Side-chain replacements in a minibinder against SirA

A surface that mixes greasy and charged side chains poses a chemical problem: a binder gains by covering the nonpolar patches, but pays for each polar group it strips of water and leaves without a partner. The helical face of the sporulation inhibitor of replication protein SirA presented that problem to a 66-residue minibinder.

Target sequence: MKTYELYLIQEDIAKAYFGREYLFFDLFARFSESGSLSEKKVLYKQMMYITMPLQVMKIHHRLEQALRVLGKYERTHHTHRLYTGAEYGEIMVKSQYIRMNTSGNVSMETTFFEVLRKCELTFLAMDYENKKYGWLNPLKQVRTYV

Starting binder: PPPVIIIPTGDNIYTAYTPDGRYVRVRVEIDGDDVTVTVLEVDDDDDDDFIASAIFFLLAFLLRRR

Here is the predicted structure of the unmutated complex.
Amino acid sequence: MKTYELYLIQEDIAKAYFGREYLFFDLFARFSESGSLSEKKVLYKQMMYITMPLQVMKIHHRLEQALRVLGKYERTHHTHRLYTGAEYGEIMVKSQYIRMNTSGNVSMETTFFEVLRKCELTFLAMDYENKKYGWLNPLKQVRTYV
Amino acid sequence: PPPVIIIPTGDNIYTAYTPDGRYVRVRVEIDGDDVTVTVLEVDDDDDDDFIASAIFFLLAFLLRRR
Repeated sequence: MKTYELYLIQEDIAKAYFGREYLFFDLFARFSESGSLSEKKVLYKQMMYITMPLQVMKIHHRLEQALRVLGKYERTHHTHRLYTGAEYGEIMVKSQYIRMNTSGNVSMETTFFEVLRKCELTFLAMDYENKKYGWLNPLKQVRTYV
Repeated sequence: PPPVIIIPTGDNIYTAYTPDGRYVRVRVEIDGDDVTVTVLEVDDDDDDDFIASAIFFLLAFLLRRR
């Protein structure tokens, strides 16, 4: 079972910190693991500062539309579940972040990522267990000229 | 201007980053109304305006309620 968490980063911040995404990962990972209430408050304020609330109705609709034709599809409140042969995936959409769990098949991961990357430009996906992270949208940098 | 990112990196220790990769690491101790800032490390110590701006933003961010 593989878990990703995704946040939508404000476009101006995503552009400004392109190439330094380790700072975003460090921030989110520290929030996830901190036992200190005072530390969590600072981390939370930073996370709210750099992320955007999700357009949850749009994302839910796009997921339902895309997933219901691919296999056995169920939705329970915030969570979409898809069963295709021996593969399983679930994706939970909350107001500020997305969590997805897959049975370790790259095909299921790719399916979820393709839906999400067409919804918004600056989703950052994080795999805390394997210390991996990356943008869902284009691999090359968008240049900003001033 | 691009925003400053603040990461708690120790007990009362914070690192403030700017998009160009520069940073200031400080210890901030709050005792009632008294705030003491000790500069622990600076990436670009020739730029006093950078240091002052980073510390000012960090303190404003730490001390605001939301």

All structures here were computed, so every effect on binding is a prediction and not a measurement. Each mutant was made from the best design so far, called the reference. The first reference was the starting binder, for which modelling found no reliable binding arrangement.

Mutant 1. With L62W/R66E adopted, the binder was predicted to hold the target more loosely. The replacements put a bulky ring in the binder's helix and reversed the charge of its last residue. Neither version docked convincingly, so no contacts could explain the decline.

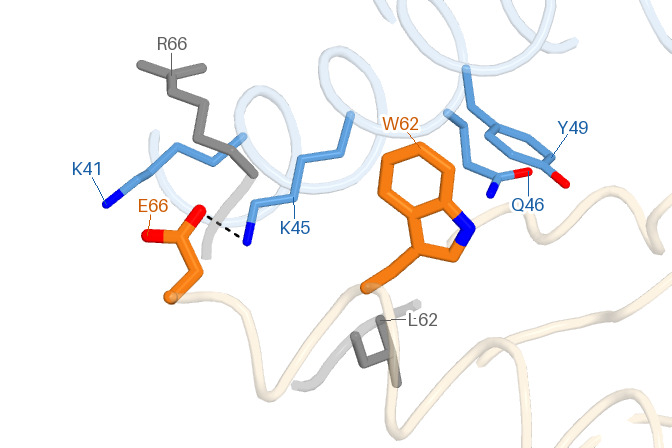
L62W/R66E near target K41, K45, Q46 and Y49, with the old binder laid onto the new pose, old side chains in gray, new ones in orange and target residues in blue. The close-ups each come from a single predicted structure, whose polar contacts are dashed; a bond that most other predictions lack is treated as absent in the text.

Mutant 2. I5K/R64L likely made a looser binder than the reference. It exchanged a hydrophobic side chain for a charged one in the first strand and did the opposite in the tail. The binder's placement remained uncertain, and both replacements were dropped.

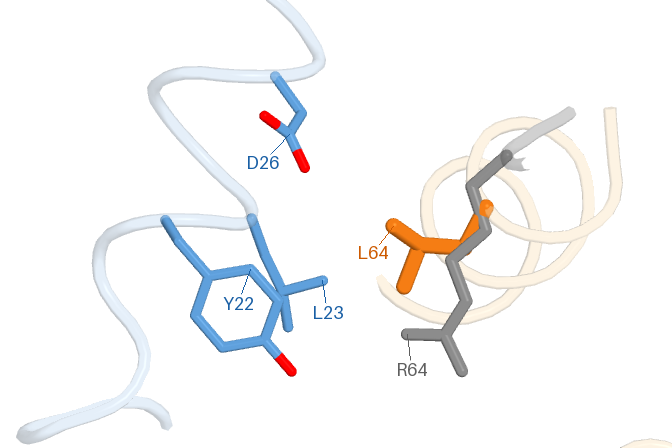
R64L with target Y22, L23 and D26, the old binder laid onto the new pose.

Mutant 3. The binder bearing Y17L/L62M was predicted to engage the target less tightly than the reference. Its second strand lost an aromatic ring and its helix gained a flexible methionine, again without a dependable pose to interpret.

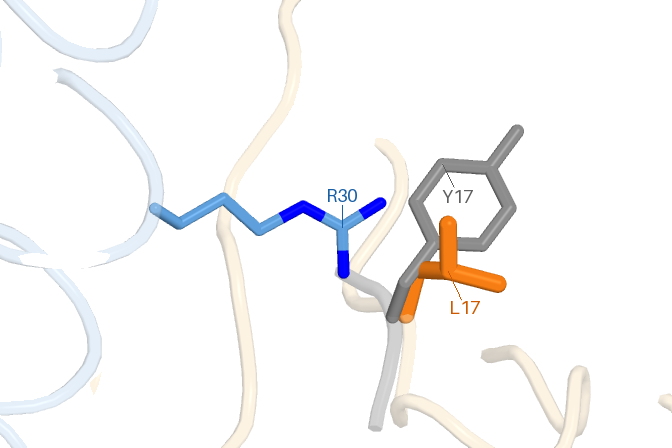
Y17L with target R30, the old binder laid onto the new pose.

Mutant 4. Once Y17H/T18A/D20S/F61L was adopted, predicted binding became far tighter, and this mutant became the reference. A defined interface appeared. In the binder's second strand, H17 lay against target L23 and made a backbone hydrogen bond to target Y17, while A18 only grazed target Y17 and R20. The binder's loop residue S20 made a backbone hydrogen bond to target R20. Its helix residue L61 nestled against target V42, K45 and Q46, with a backbone hydrogen bond to K45. Smaller side chains may have let the surfaces meet, but no one replacement could be credited.

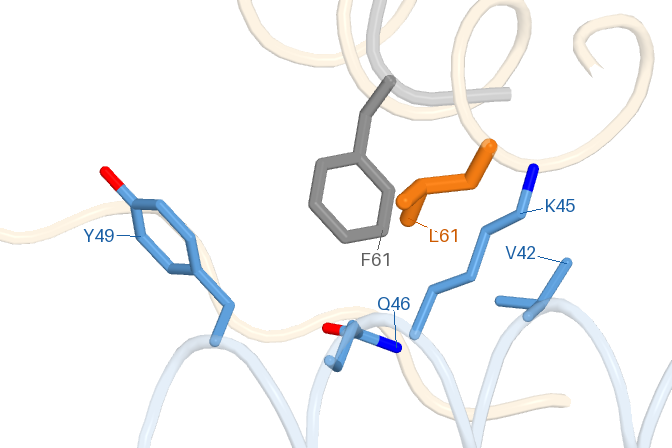
F61L with target V42, K45, Q46 and Y49.

Mutant 5. T9E/F57Y likely made a tighter binder, and both replacements were carried forward. In the binder's first strand, T9 had lacked a steady partner, whereas the longer, negative E9 formed a salt bridge with target R30. Helix residue Y57 brushed target Q46, as the phenylalanine had, and also Y49. Elsewhere, binder I6 gained packing against target V42 and Q46, and binder G10 a backbone hydrogen bond to target E39. The new charge pair was a plausible cause, though it was not tested alone.

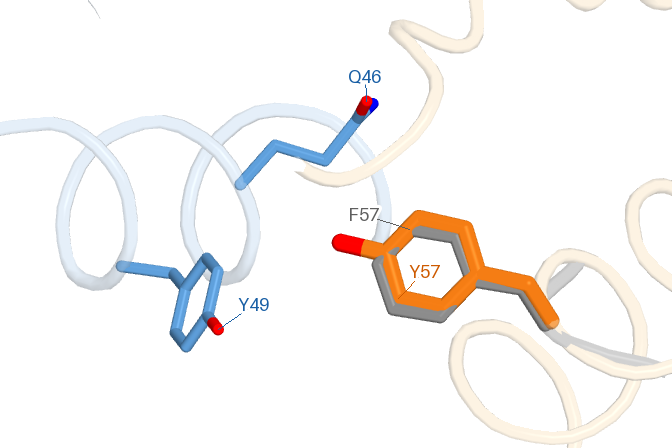
F57Y with target Q46 and Y49.

Mutant 6. The binder bearing I6V/Y57D was expected to engage the target less tightly than the reference. One carbon shorter than isoleucine, binder V6 kept the backbone hydrogen bond to target Q46 but lost the packing against V42 and Q46. Binder D57 gave up the tyrosine's light contacts. Backbone hydrogen bonds from binder G10 to target E39 and binder L62 to target K41 also vanished, suggesting a wider loosening.

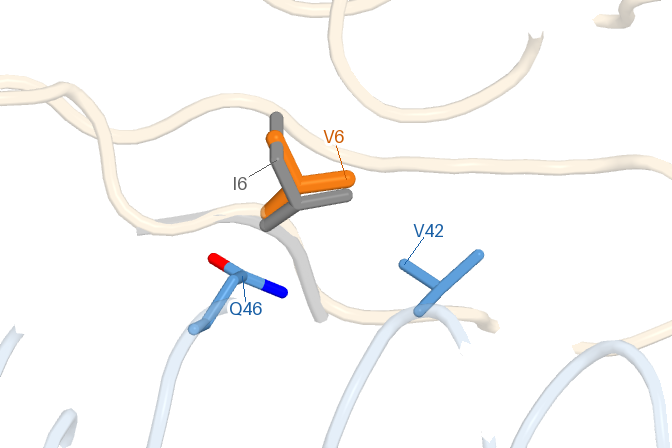
I6V with target V42 and Q46.

Mutant 7. With I5P/P8Q in the first strand, the binder was predicted to bind far more loosely, and it no longer docked reliably. Binder I5 had occupied a hydrophobic patch of target Y17, L23, F24 and I50, with a backbone hydrogen bond to Y17. Binder P8 had rested against target E39 and L43, with a backbone hydrogen bond to R30. Proline lacks an amide hydrogen and fits poorly within most strands, so moving it to position 5 may have distorted this segment just as position 8 lost its rigid ring.

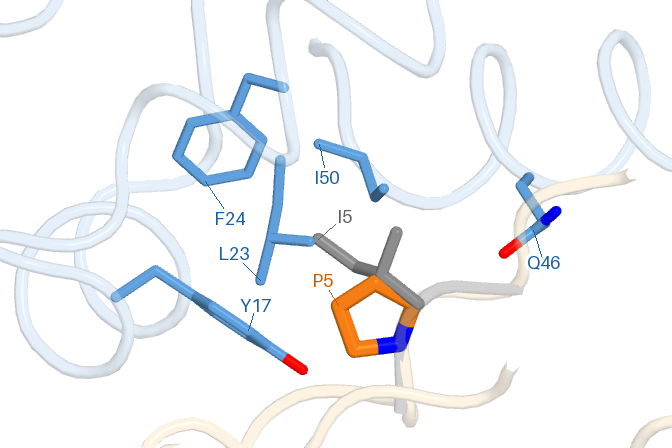
I5P on the earlier design's pose, with target Y17, L23, F24, Q46 and I50.

Mutant 8. E9D/G21V likely made a far looser binder, with no trustworthy pose. Aspartate kept the charge of binder E9 but may have been too short to reach target R30. Binder G21, in the third strand, had only skimmed target R20, yet glycine allows backbone angles that valine resists. Either replacement could have been responsible.

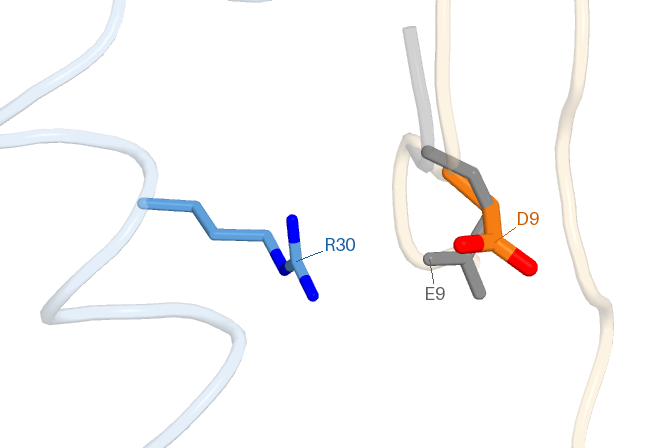
E9D on the earlier design's pose, with target R30.

Mutant 9. The binder bearing Y14E/L62M engaged the target far less tightly in the prediction. Second-strand Y14 had lightly touched target S38, E39 and V42, whereas E14 made no lasting contact, perhaps because E39 repelled it. Binder L62 had packed against target V42 and made a backbone hydrogen bond to K41, but M62 merely grazed V42. Binder I6, G10 and L61 also lost contacts along this target helix.

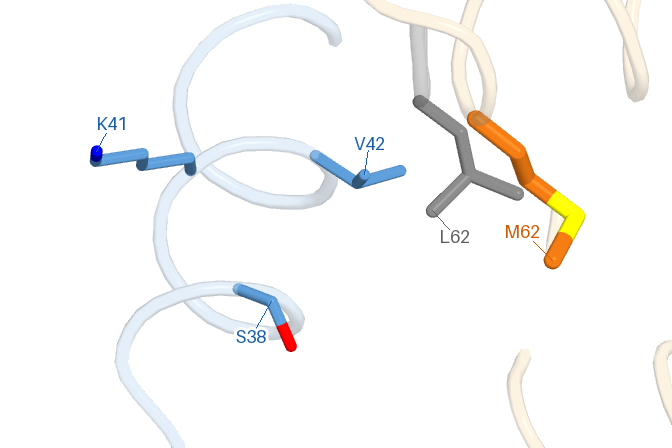
L62M with target S38, K41 and V42.

Mutant 10. Once I7L/Y14W was adopted, the binder was predicted to bind more tightly, and it became the reference. Binder L7 lay against target D26, L27 and R30, as the isoleucine had. Binder W14 turned the tyrosine's glancing contacts into firm packing against target E39 and V42, probably because its broader ring covered more nonpolar surface. Binder P8 gained packing against target R30. The improvement came despite the loss of binder I6's packing and binder G10's hydrogen bond.

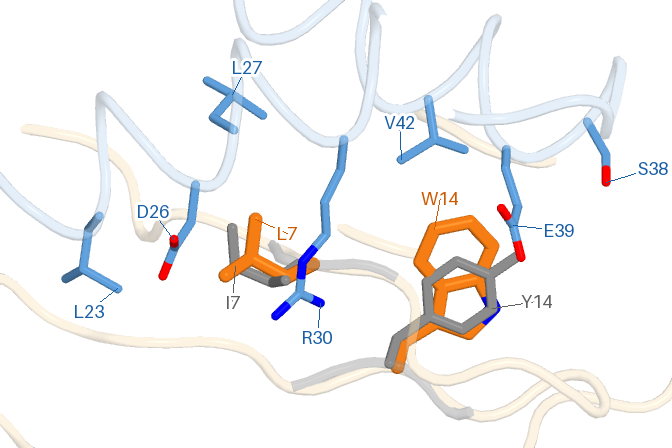
I7L/Y14W with target L23, D26, L27, R30, S38, E39 and V42.

Mutant 11. W14Y/A18V likely made a far looser binder than the reference. Binder Y14 returned to skimming target S38, E39 and V42, and binder V18 brushed target Y17 but no longer R20. Binder I6 regained its packing, while P8 lost its packing against target R30. The result fitted a preference for tryptophan at position 14, although the branched valine may have added to the cost.

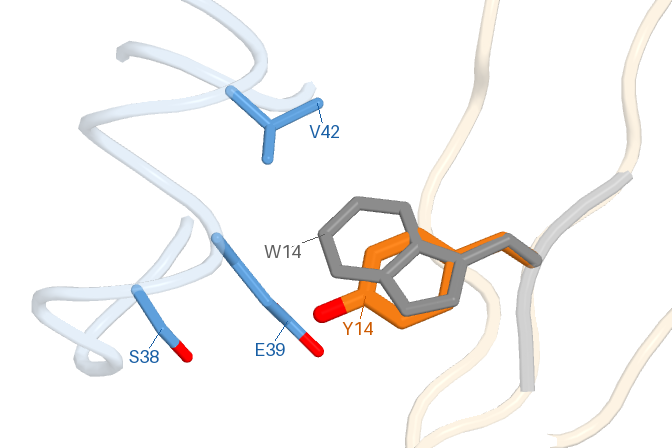
W14Y with target S38, E39 and V42.

Mutant 12. The binder bearing S20N/L61F was predicted to engage the target far less tightly. Binder N20 kept the backbone hydrogen bond to target R20, and binder F61 still lay against target V42, K45 and Q46. However, the backbone hydrogen bonds from binder position 61 to target K45 and binder L62 to target K41 were lost. The bulky ring may have nudged the two helices out of alignment.

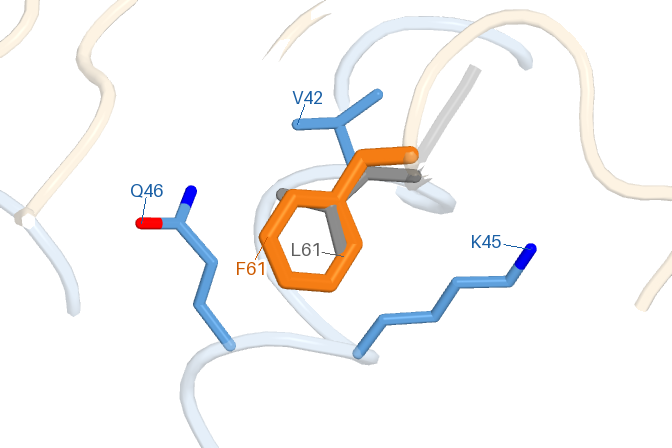
L61F with target V42, K45 and Q46.

Mutant 13. With E9Q/L61K adopted, modelled binding was looser. Binder Q9, similar to glutamate in shape but neutral, lost the salt bridge and only grazed target R30. Binder K61 kept all the leucine's contacts, though it brought a positive charge beside target K45. Either electrostatic change could have outweighed the packing that binder I5 gained against target I50.

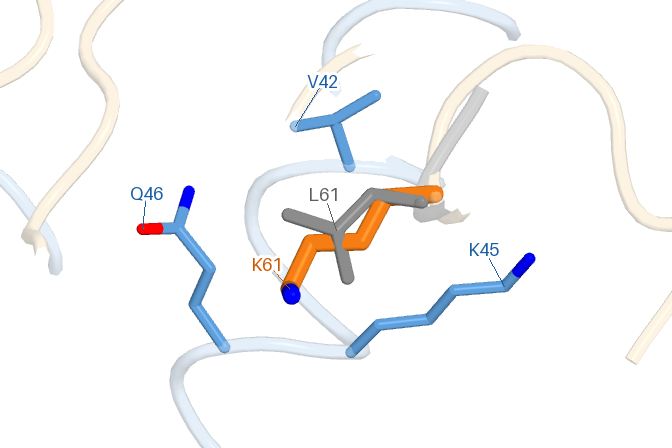
L61K with target V42, K45 and Q46.

Mutant 14. P19R/S20D likely made a far looser binder. Like the proline, binder R19 packed against target A16 and Y17 and made a backbone hydrogen bond to R20. Binder D20 lost the serine's hydrogen bond to that arginine, despite offering an opposite charge. Binder I6 regained packing against target Q46, but binder P2 lost its contact with target A16, and binder P3 its contacts with I13 and Y17. The loop's shape may have helped to position the nearby N-terminus.

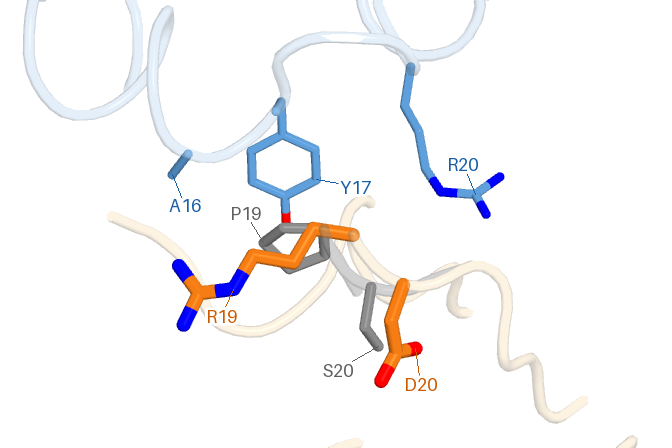
P19R/S20D with target A16, Y17 and R20.

Mutant 15. The binder bearing P8N/R65W was expected to engage the target far less tightly, and its placement became uncertain. Binder P8 had sat against target R30, E39 and L43, whereas tail residue R65 had only brushed target K45. As in mutant 7, a flexible polar residue at position 8 accompanied the loss of a reliable pose. This implicated the proline without isolating it.

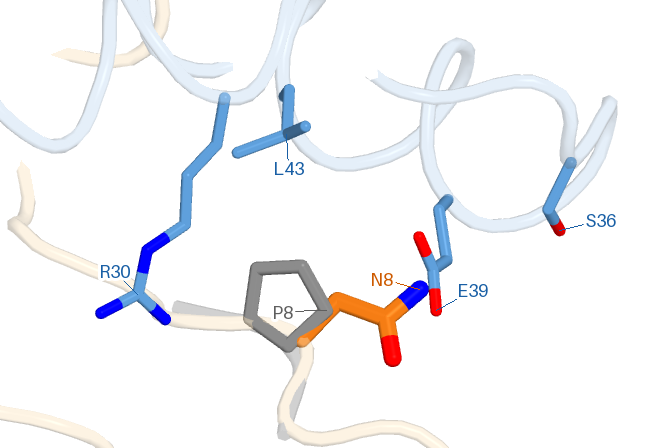
P8N on the earlier design's pose, with target R30, S36, E39 and L43.

Mutant 16. Once P3L/H17Y was adopted, the binder was predicted to hold the target more loosely. Binder P3 had packed against target I13 and Y49, with a backbone hydrogen bond to target Y17. Binder L3 lay against target I13 and Y17 without that bond, and binder P2 left target A16. Tyrosine at binder position 17 kept the histidine's contacts, so the visible losses pointed to the N-terminus.

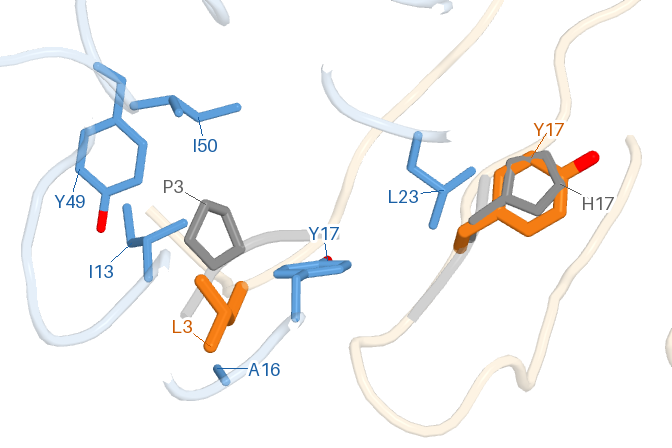
P3L/H17Y with target I13, A16, Y17, L23, Y49 and I50.

Mutant 17. W14E/P19L/S20W/R64Q likely made a far looser binder, which had no dependable pose. It removed the ring covering target E39 and V42, rebuilt the loop beside target A16, Y17 and R20, and replaced a tail residue that had made a backbone hydrogen bond to target K45. The costs could not be separated.

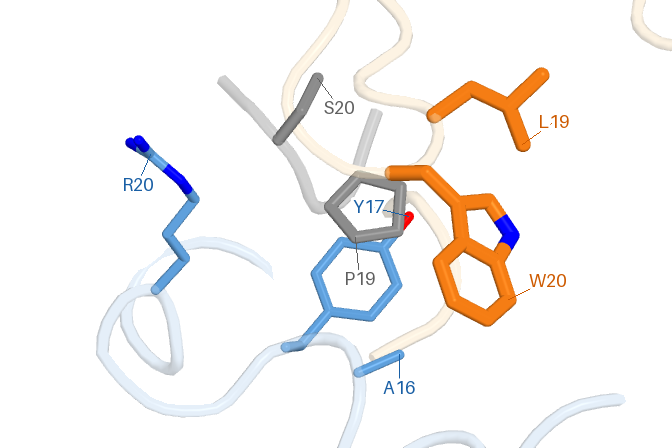
P19L/S20W on the earlier design's pose, with target A16, Y17 and R20.

Mutant 18. The binder bearing L7I/R65P was predicted to engage the target about as tightly as the reference, which was retained. Binder I7 met the same target residues as the leucine, and binder P65 brushed target K45 as the arginine had. Binder P8 lost its packing against target R30 at no evident cost. This tolerance suggested that the tryptophan had mattered more than the leucine in mutant 10.

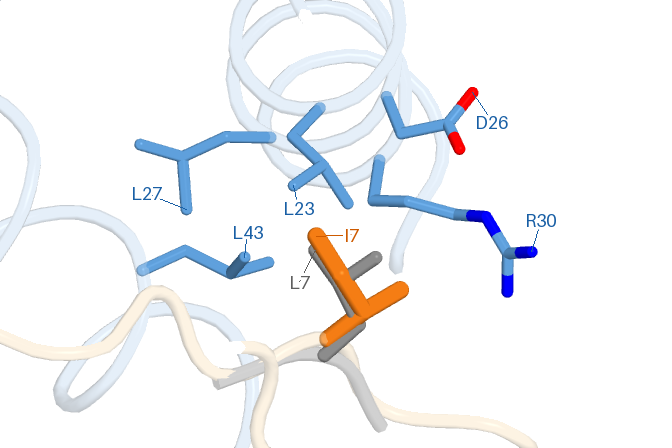
L7I with target L23, D26, L27, R30 and L43.

Mutant 19. With L7I/E9T/W14Y/H17Y adopted, the binder was predicted to bind more loosely. All four replacements restored starting residues. Binder positions 7 and 17 kept their contacts, but T9 lost the salt bridge to target R30, and binder Y14 packed against target V42 without E39. Those two losses offered the simplest explanation.

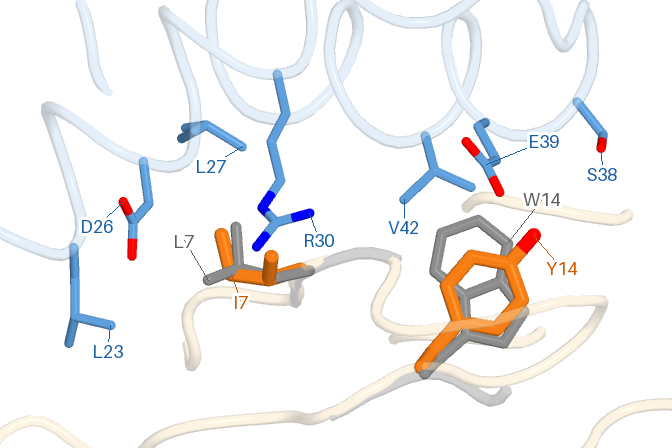
L7I/W14Y with target L23, D26, L27, R30, S38, E39 and V42.

The best design was mutant 10, which carried I7L/T9E/Y14W/Y17H/T18A/D20S/F57Y/F61L relative to the start. It had a confidently modelled interface and was predicted to bind far more tightly than the starting binder.

Final binder: PPPVIILPEGDNIWTAHAPSGRYVRVRVEIDGDDVTVTVLEVDDDDDDDFIASAIFYLLALLLRRR

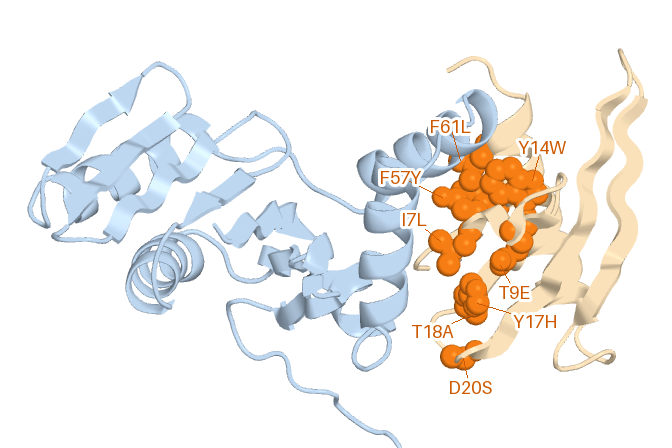
The whole final complex, with the target in pale blue, the binder in pale orange and the side chains that differ from the start as orange spheres.

The predictions favored a binder whose first strand laid nonpolar side chains along the target: I5 against target Y17, L23 and F24, leucine or isoleucine at position 7 against target L27, and P8 against target L43. They favored a long acidic side chain, E9, opposite target R30, and a broad ring, W14, over target E39 and V42. Binder P2, P3, P19 and S20 suited the region around target I13, A16, Y17 and R20, with binder H17 beside target L23. In the binder's helix, leucines at positions 61 and 62 suited the stretch from target K41 to Q46.

Because replacements always came in groups, the warnings applied to combinations. The predictions disfavored mutants that removed the prolines at binder positions 3, 8 or 19, put proline at 5, shortened or neutralized E9, placed an acid at 14, enlarged S20, or put an aromatic or positive side chain at 61.